A Minibinder for a Transhydrogenase Alpha Subunit-Like Protein

The target is an NAD/NADP transhydrogenase alpha subunit-like protein from Azospirillum, and the sequence used here may be one domain of it. The binder is a single chain of 74 residues.

Target sequence: MKTFILSDDAMGRPSAVLPAPTTTFTIVLSPGQAKMAPVPTGARVVLFSASAPFWARIGETAAVPTADVLDGNGPEANPVARALEGASLIGLAAASACAVSLSFYR

Starting binder sequence: SNSYYVNPMTEEVKEPYLRYFREKLAETGDRDKLIDLIKSTLYGYPPGTPPPESDDYALFSEKIVEEVIKEVFQ

Co-folded model of the target and the binder:
Amino acid sequence: MKTFILSDDAMGRPSAVLPAPTTTFTIVLSPGQAKMAPVPTGARVVLFSASAPFWARIGETAAVPTADVLDGNGPEANPVARALEGASLIGLAAASACAVSLSFYR
Amino acid sequence: SNSYYVNPMTEEVKEPYLRYFREKLAETGDRDKLIDLIKSTLYGYPPGTPPPESDDYALFSEKIVEEVIKEVFQ
Repeated sequence: MKTFILSDDAMGRPSAVLPAPTTTFTIVLSPGQAKMAPVPTGARVVLFSASAPFWARIGETAAVPTADVLDGNGPEANPVARALEGASLIGLAAASACAVSLSFYR
Repeated sequence: SNSYYVNPMTEEVKEPYLRYFREKLAETGDRDKLIDLIKSTLYGYPPGTPPPESDDYALFSEKIVEEVIKEVFQ
């Protein structure tokens, strides 16, 4: 698992890019399915990429919302990057068939 | 019938699931609800839905799920 730090340029300064991930999981969701992906030990950051729209919750189960959610615990639609803050699992759900790629960094 | 991939339960993959289930066990005294949570989480279907008739879309096999349940309650 690589550290979530920008790659250095030729002058030793942080560049605009992250290194390629070496710790990745893929979660395949059927329409309406929810799964929980494991967070590998020592991961501090997750990057998401997906083939279709999806919903995520760090540390809890996720579901595709079917009503208003105003209790402050709603899932996030299509998050890009998140700090894991010690969470053990990531909840994922999708209304349509969706493959979600999860890239982990320290 | 189609071939499908069934994920192995390596120690690295198992540890975060065990941590989550042990936290949930400490939050609730309801053993039956926790067993249902373990099954739905590891099979990869929402709680309260019927279990799949096959492992076509399961995250982990039924054998692995049963082993995890046993380990959580030991």

No one has made or tested any of these binders; every structure and every effect on binding described below is computed.

The site centers on a target strand running from Gly32 to Pro38. Beside it lie Phe25, Ile27 and Leu89, also in strands, and the loop residues Ser30, Val39, Gly59, Glu60, Thr61 and Ser88. The starting binder covers much of this surface with its first helix. There Pro16 rests against Pro38, Val39 and Ser88. Tyr17 sits on Pro38 and Leu89 while its side chain hydrogen-bonds to the backbone of Met36. Arg19 hydrogen-bonds to Ser88, Tyr20 covers Met36 and Leu89, and Lys24 forms a salt bridge with Glu60. From the second helix, Thr41 touches Met36, and in the loop that follows, the backbone of Gly44 hydrogen-bonds to Gln33.

Each design below changes the parent sequence, meaning the best design so far. Its swaps are kept only if it is predicted to bind better, in which case it becomes the new parent.

The first design combines P16A + T49G. In the binder's first helix, Pro16 touches the target's Pro38, Val39 and Ser88; Thr49, in a loop, has no steady target contact. P16A + T49G is a predicted loss for binding, and the parent stays. Ala16 keeps only Pro38, while Val13 gains Phe25 and Pro47 gains Thr61. The smaller alanine probably covers too little of the surface, though the pair leaves the share of T49G unknown.

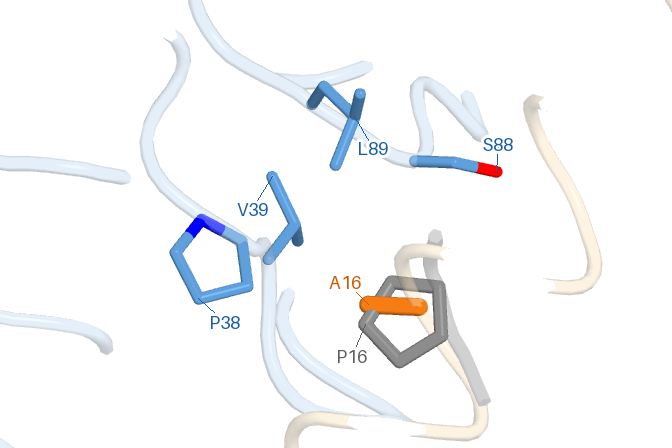
Close-up of P16A near target residues Pro38, Val39, Ser88 and Leu89, with the old side chain gray, the new one orange and the target blue. These views use one predicted model apiece and draw its polar contacts as dashes; the text counts only contacts that most of the models share.

The next design carries Y17F + Y57P. Tyr17 covers Pro38 and Leu89 and hydrogen-bonds to the backbone of Met36; Tyr57, in a loop, only grazes Ser30, Gln33 and Lys35. Carrying Y17F + Y57P, the modelled complex appears less stable than the parent, which is retained. Phe17 still covers Pro38 and Leu89, and the backbone of Pro57 now hydrogen-bonds to Lys35. Phenylalanine has no hydroxyl, so the lost bond to Met36 is a likely part of the cost.

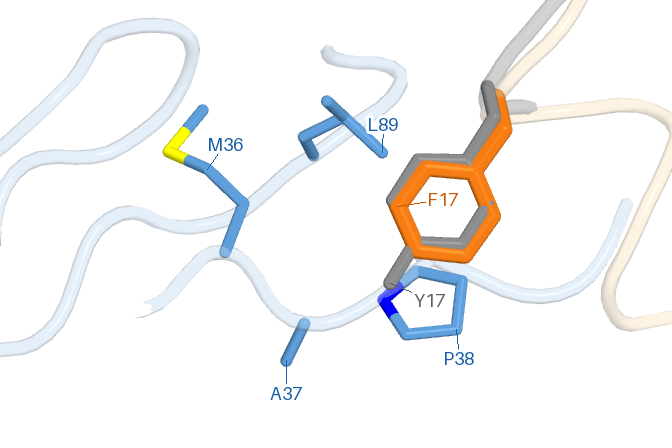
Close-up of Y17F near target residues Met36, Ala37, Pro38 and Leu89.

K24Q + P46M follows. Lys24 holds the salt bridge to the target's Glu60, and Pro46, in the loop after the second helix, lies loosely near Gly32 and Ala34. The predicted consequence of K24Q + P46M is weakened binding, so neither swap is kept. Neither new residue makes a steady contact, and Gly44 loses its hydrogen bond to Gln33. Glutamine is uncharged and cannot replace the salt bridge, which probably matters here.

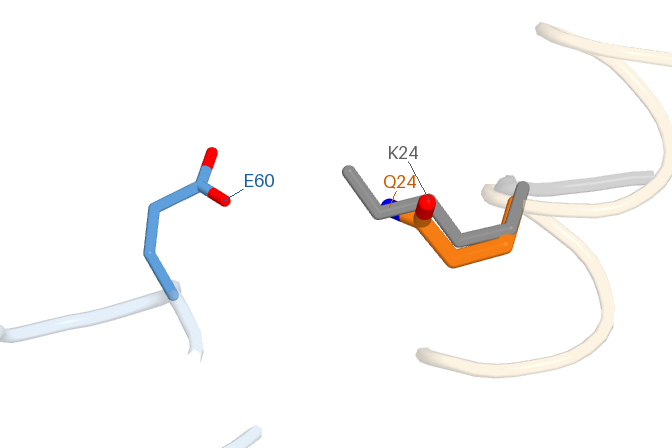
Close-up of K24Q near target residue Glu60.

Y17F + K24Y changes two first-helix residues at once: Tyr17, with its contacts to Pro38, Leu89 and the Met36 backbone, and Lys24, with its salt bridge to Glu60. The variant's grip on the target is predicted to be looser than before, and the parent stands. Phe17 keeps its two packing contacts but not the hydrogen bond, and Tyr24 finds no steady partner. The loss of two polar links is a plausible reason, with the shares unresolved.

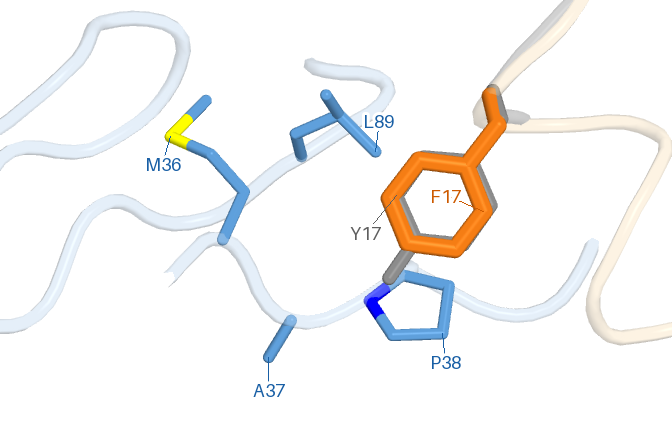
Close-up of Y17F, from the design that also carries K24Y, near target residues Met36, Ala37, Pro38 and Leu89.

G44K is a single swap. Gly44 lies in the loop after the second helix, where its backbone hydrogen-bonds to the target's Gln33. For the G44K variant, the predicted binding affinity declines sharply, and glycine remains. The model does not place this binder reliably, so its contacts cannot be read. A long, charged side chain may simply not fit where glycine has none.

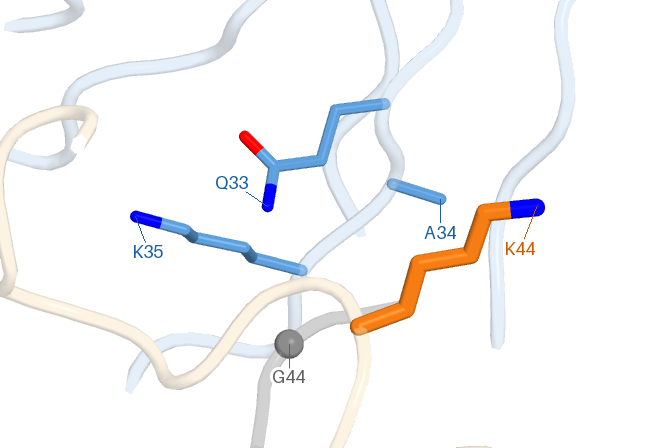
Close-up of G44K, laid onto the parent's pose, near target residues Gln33, Ala34 and Lys35.

Y43L acts next door, at the end of the second helix, where Tyr43 has no steady contact with the target. With Y43L, the binder likely ranks above the parent, and Leu43 is carried forward. Leucine makes no steady target contact either, so the interface does not explain the predicted gain.

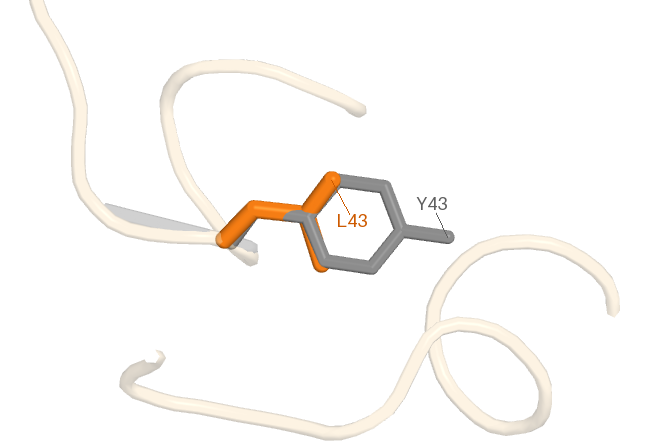
Close-up of Y43L, with no target residue close enough to be drawn.

V6P + L59F alters two loop positions. Val6 has no steady target contact, while Leu59 packs against the target's Lys35. V6P + L59F is a predicted gain for binding, and both swaps enter the parent sequence. Phe59 reaches Ile27 as well as Lys35, and Val13 gains Pro38, although Tyr57 gives up Val28 and a backbone hydrogen bond to Lys35. The larger aromatic ring probably helps by covering more surface, but V6P, still without a contact, may contribute too.

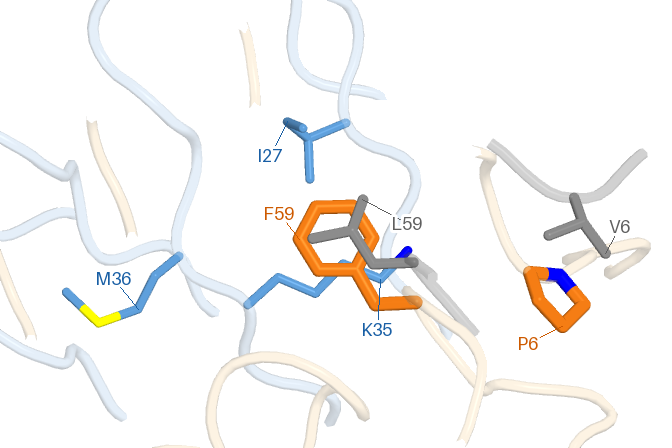
Close-up of L59F and V6P near target residues Ile27, Lys35 and Met36.

F59W tests a still larger aromatic residue at the position where Phe59 touches Ile27 and Lys35. Carrying F59W, the modelled complex appears far less stable than the parent, and Phe59 stays. Trp59 touches the same two residues, so the contact list does not account for the drop; the extra bulk may fit poorly.

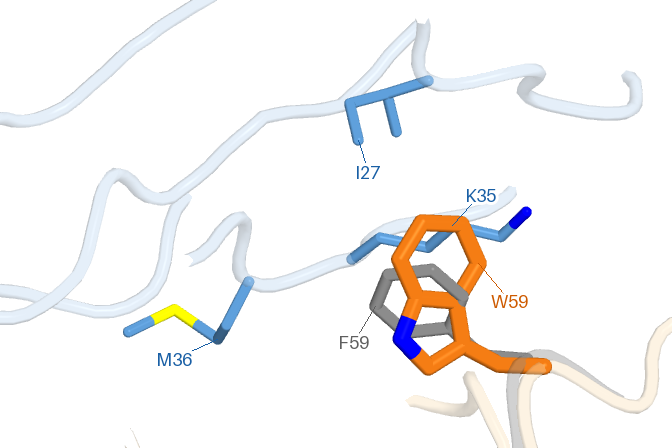
Close-up of F59W near target residues Ile27, Lys35 and Met36.

V13N + Y57D introduces two polar residues. Val13, in the first helix, packs on the target's Pro38; Tyr57 packs on Ser30, and its backbone hydrogen-bonds to Gln33. The predicted consequence of V13N + Y57D is strengthened binding, and both swaps are kept. Asn13 still touches Pro38. Asp57 keeps the backbone bond, packs on Ser30 and Gln33, and adds a side-chain hydrogen bond to Ser30. Tyr45 now pairs backbone to backbone with Ala34 and Pro46 packs on Ala34, while Pro16 loses Val39. The new polar link to Ser30 may help, but the two swaps are not separated.

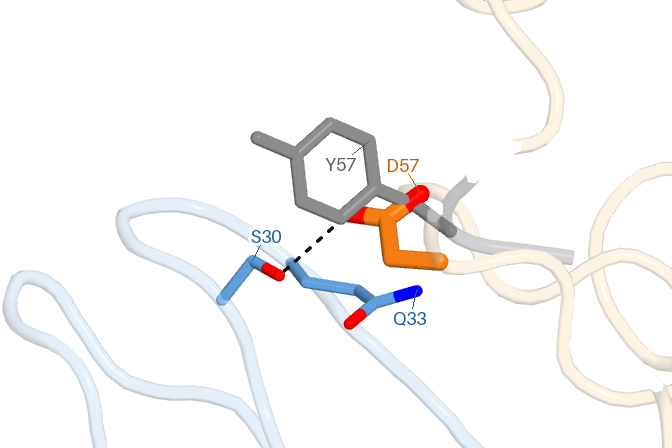
Close-up of Y57D near target residues Ser30 and Gln33.

D55E lengthens an acidic side chain in the same loop, at a position with no steady target contact. The D55E variant's predicted grip on the target is about as tight as before, and the parent is unchanged. Glu55 also makes no steady contact. Keeping the charge at a residue away from the interface fits such a neutral result.

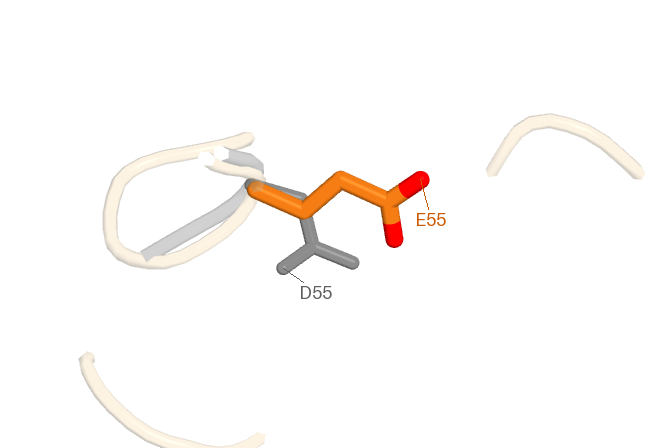
Close-up of D55E, with no target residue close enough to be drawn.

Y20P replaces a first-helix tyrosine that covers the target's Met36 and Leu89. For the Y20P variant, the predicted binding affinity falls steeply, and Tyr20 stays. No reliable pose emerges, so there are no new contacts to compare. Proline tends to disturb a helix when placed within it, which may be the cause.

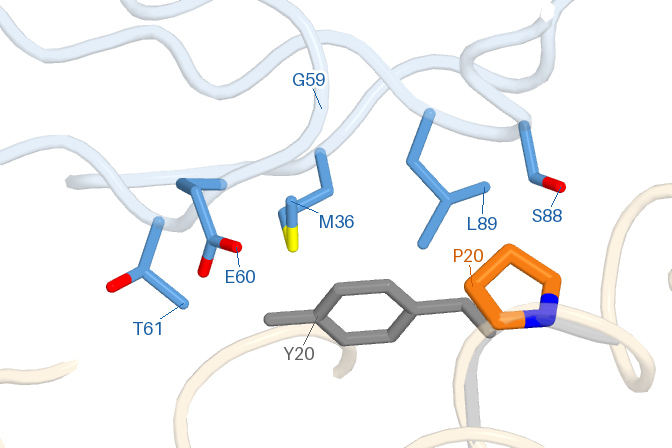
Close-up of Y20P, laid onto the parent's pose, near target residues Met36, Gly59, Glu60, Thr61, Ser88 and Leu89.

Y45I + F59L changes two loop residues. Tyr45 pairs backbone to backbone with the target's Ala34, and Phe59 packs on Ile27 and Lys35. With Y45I + F59L, the binder likely ranks far below the parent, which is kept. Ile45 only brushes Ala34, and Leu59 holds Lys35 alone. Pro46 and Pro47 lose Ala34 and Thr61, while Pro16 regains Val39 and the backbone of Asp57 bonds to Lys35. The smaller, non-aromatic Leu59 probably covers less of the target, but Y45I may matter as much.

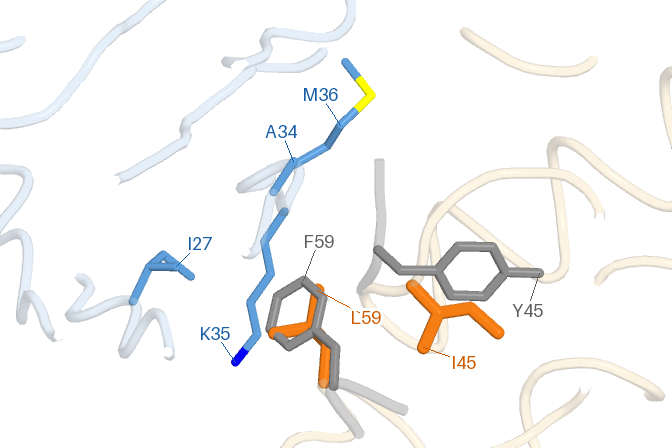
Close-up of F59L and Y45I near target residues Ile27, Ala34, Lys35 and Met36.

P46D + F59I affects the same loop region, where Pro46 packs on Ala34 and Phe59 on Ile27 and Lys35. P46D + F59I is a large predicted loss for binding, and neither swap is kept. Asp46 sits only loosely near Gly32 and Ala34, and Ile59 retains Lys35 but not Ile27. Glu12 gains Phe25 and Pro40, and Pro16 trades Ser88 for Val39; Tyr45 loses its bond to Ala34, and Pro47 loses Thr61. Charged aspartate is probably a poorer partner for alanine than proline is.

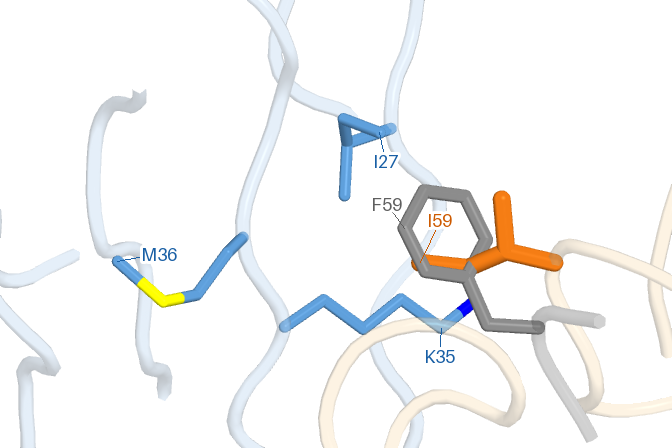
Close-up of F59I near target residues Ile27, Lys35 and Met36.

N13V + F59L returns two positions to their starting residues. Asn13 packs on the target's Pro38, and Phe59 on Ile27 and Lys35. Carrying N13V + F59L, the modelled complex appears less stable than the parent, which stays in place. Val13 turns to Phe25, and Leu59 keeps only Lys35. Glu12 gains Pro40, Pro16 gains Val39 and the backbone of Asp57 bonds to Lys35, but Lys24 loses its salt bridge to Glu60 and Pro47 loses Thr61. That missing charge pair is one likely contributor.

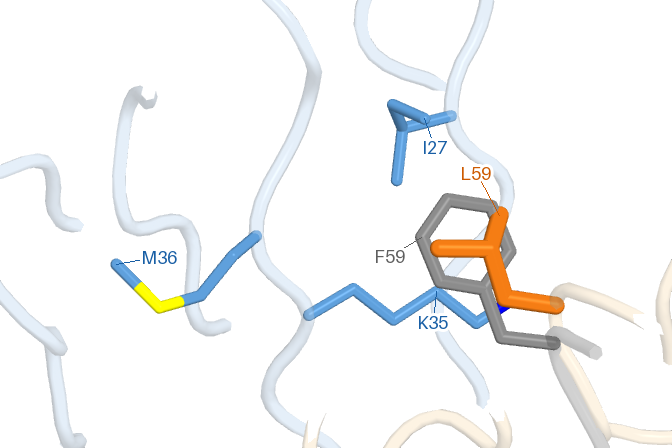
Close-up of F59L, from the design that also carries N13V, near target residues Ile27, Lys35 and Met36.

Y17M + T41F alters both helices. Tyr17 contacts Pro38, Leu89 and the Met36 backbone, and Thr41 packs on Met36. The predicted consequence of Y17M + T41F is severely weakened binding, and the parent holds. The pose is too uncertain to show what either new residue touches. Methionine cannot supply tyrosine's hydroxyl, a possible reason, though the larger Phe41 may be equally to blame.

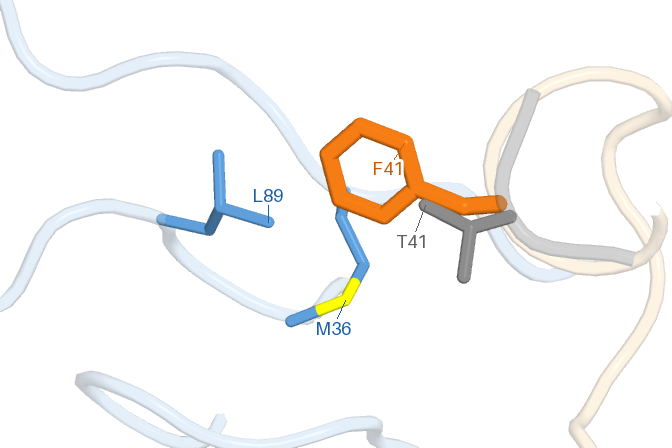
Close-up of T41F, laid onto the parent's pose, near target residues Met36 and Leu89.

P16W + G44T adds bulk at two contact points: Pro16, which touches Pro38 and Ser88, and Gly44, whose backbone bonds to Gln33. The variant's grip on the target is predicted to be much looser than before, and both original residues stay. Again the model gives no dependable pose. Crowding at either position, or both, could explain this.

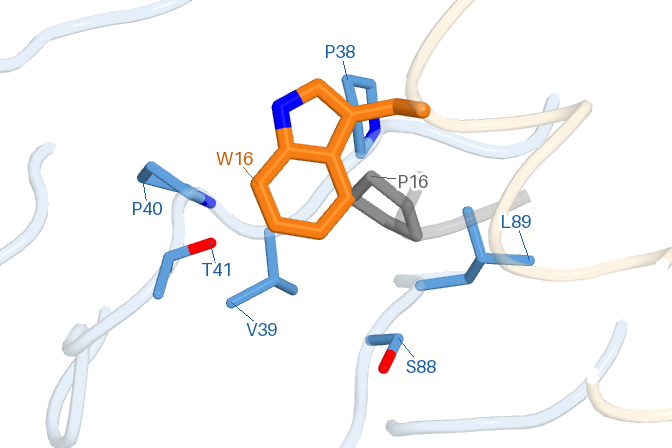
Close-up of P16W near target residues Pro38, Val39, Pro40, Thr41, Ser88 and Leu89.

K24N + P46Y pairs Lys24, the partner of Glu60, with Pro46, which packs on Ala34. For the K24N + P46Y variant, the predicted binding affinity declines greatly, and the parent is retained. Asn24 has no steady contact, whereas Tyr46 touches Ala34, Met36 and Thr61. The wider reach of Tyr46 evidently does not rescue the design, perhaps because neutral asparagine cannot form the salt bridge.

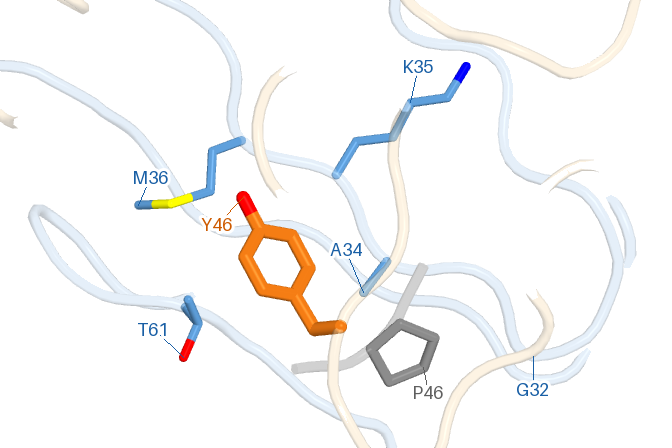
Close-up of P46Y near target residues Gly32, Ala34, Lys35, Met36 and Thr61.

N13M + F59L again changes Asn13, which packs on Pro38, and Phe59, which packs on Ile27 and Lys35. With N13M + F59L, the binder likely ranks far below the parent, and neither swap is adopted. Met13 still touches Pro38, Leu59 keeps only Lys35, and the backbone of Asp57 gains a bond to Lys35. The lost reach to Ile27 may contribute, but these contacts do not clearly explain so large a drop.

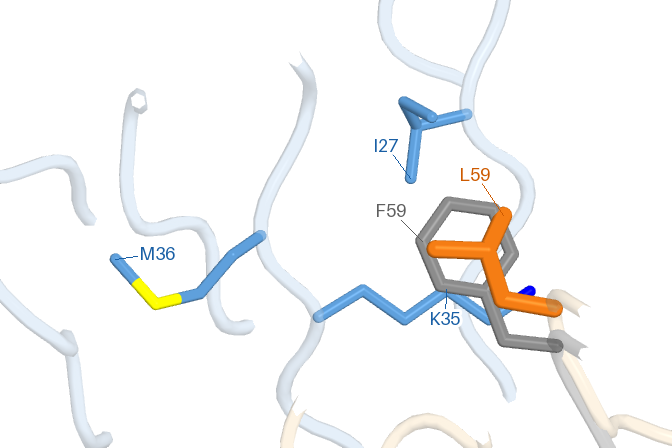
Close-up of F59L, from the design that also carries N13M, near target residues Ile27, Lys35 and Met36.

The best design overall is therefore the one that carries V6P, V13N, Y43L, Y57D and L59F together. It is predicted to bind far better than the starting binder, and its modelled interface is confident.

Best binder sequence: SNSYYPNPMTEENKEPYLRYFREKLAETGDRDKLIDLIKSTLLGYPPGTPPPESDDDAFFSEKIVEEVIKEVFQ

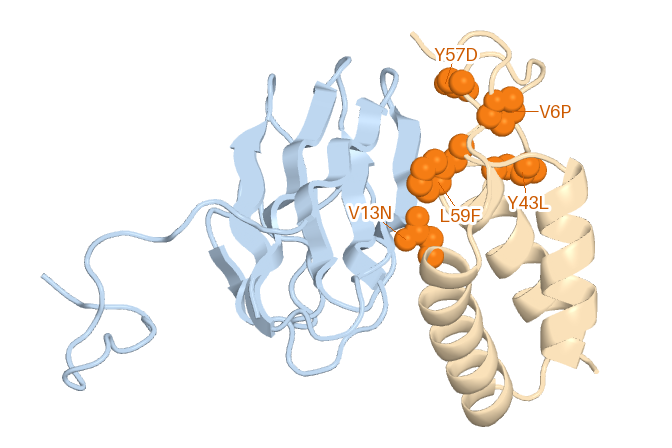
The whole final complex, with the target pale blue, the binder pale orange and the side chains that differ from the start shown as orange spheres.

Taken together, the predictions favor a binder that meets this target with a well-packed first helix and a close-fitting loop. On the helix, position 17 favors tyrosine, which can cover Pro38 and Leu89 and also bond to the Met36 backbone; phenylalanine and methionine both appear in weaker designs, always beside another swap. Position 20 favors tyrosine over proline. Position 24 favors a positive charge facing Glu60: glutamine, tyrosine and asparagine all lose the salt bridge, again in paired designs. Position 16 favors proline over the smaller alanine or the bulky tryptophan, with the same caution about pairing.

In the loop, position 44 favors glycine. Lysine alone is predicted to be very harmful there, and threonine appears in a design that fails alongside P16W. Position 46 favors compact proline against Ala34, since methionine, aspartate and tyrosine all occur in weaker pairs. Position 59 favors phenylalanine, large enough to reach both Ile27 and Lys35; tryptophan alone is much worse, and leucine or isoleucine loses Ile27. Asparagine at 13 and aspartate at 57 are favored as a pair, with Asp57 offering a polar partner to Ser30. Leucine at 43 is favored for reasons the contacts do not reveal. What to avoid, on these predictions, is bulk at Gly44, proline within the first helix at position 20, and the loss of the charge facing Glu60.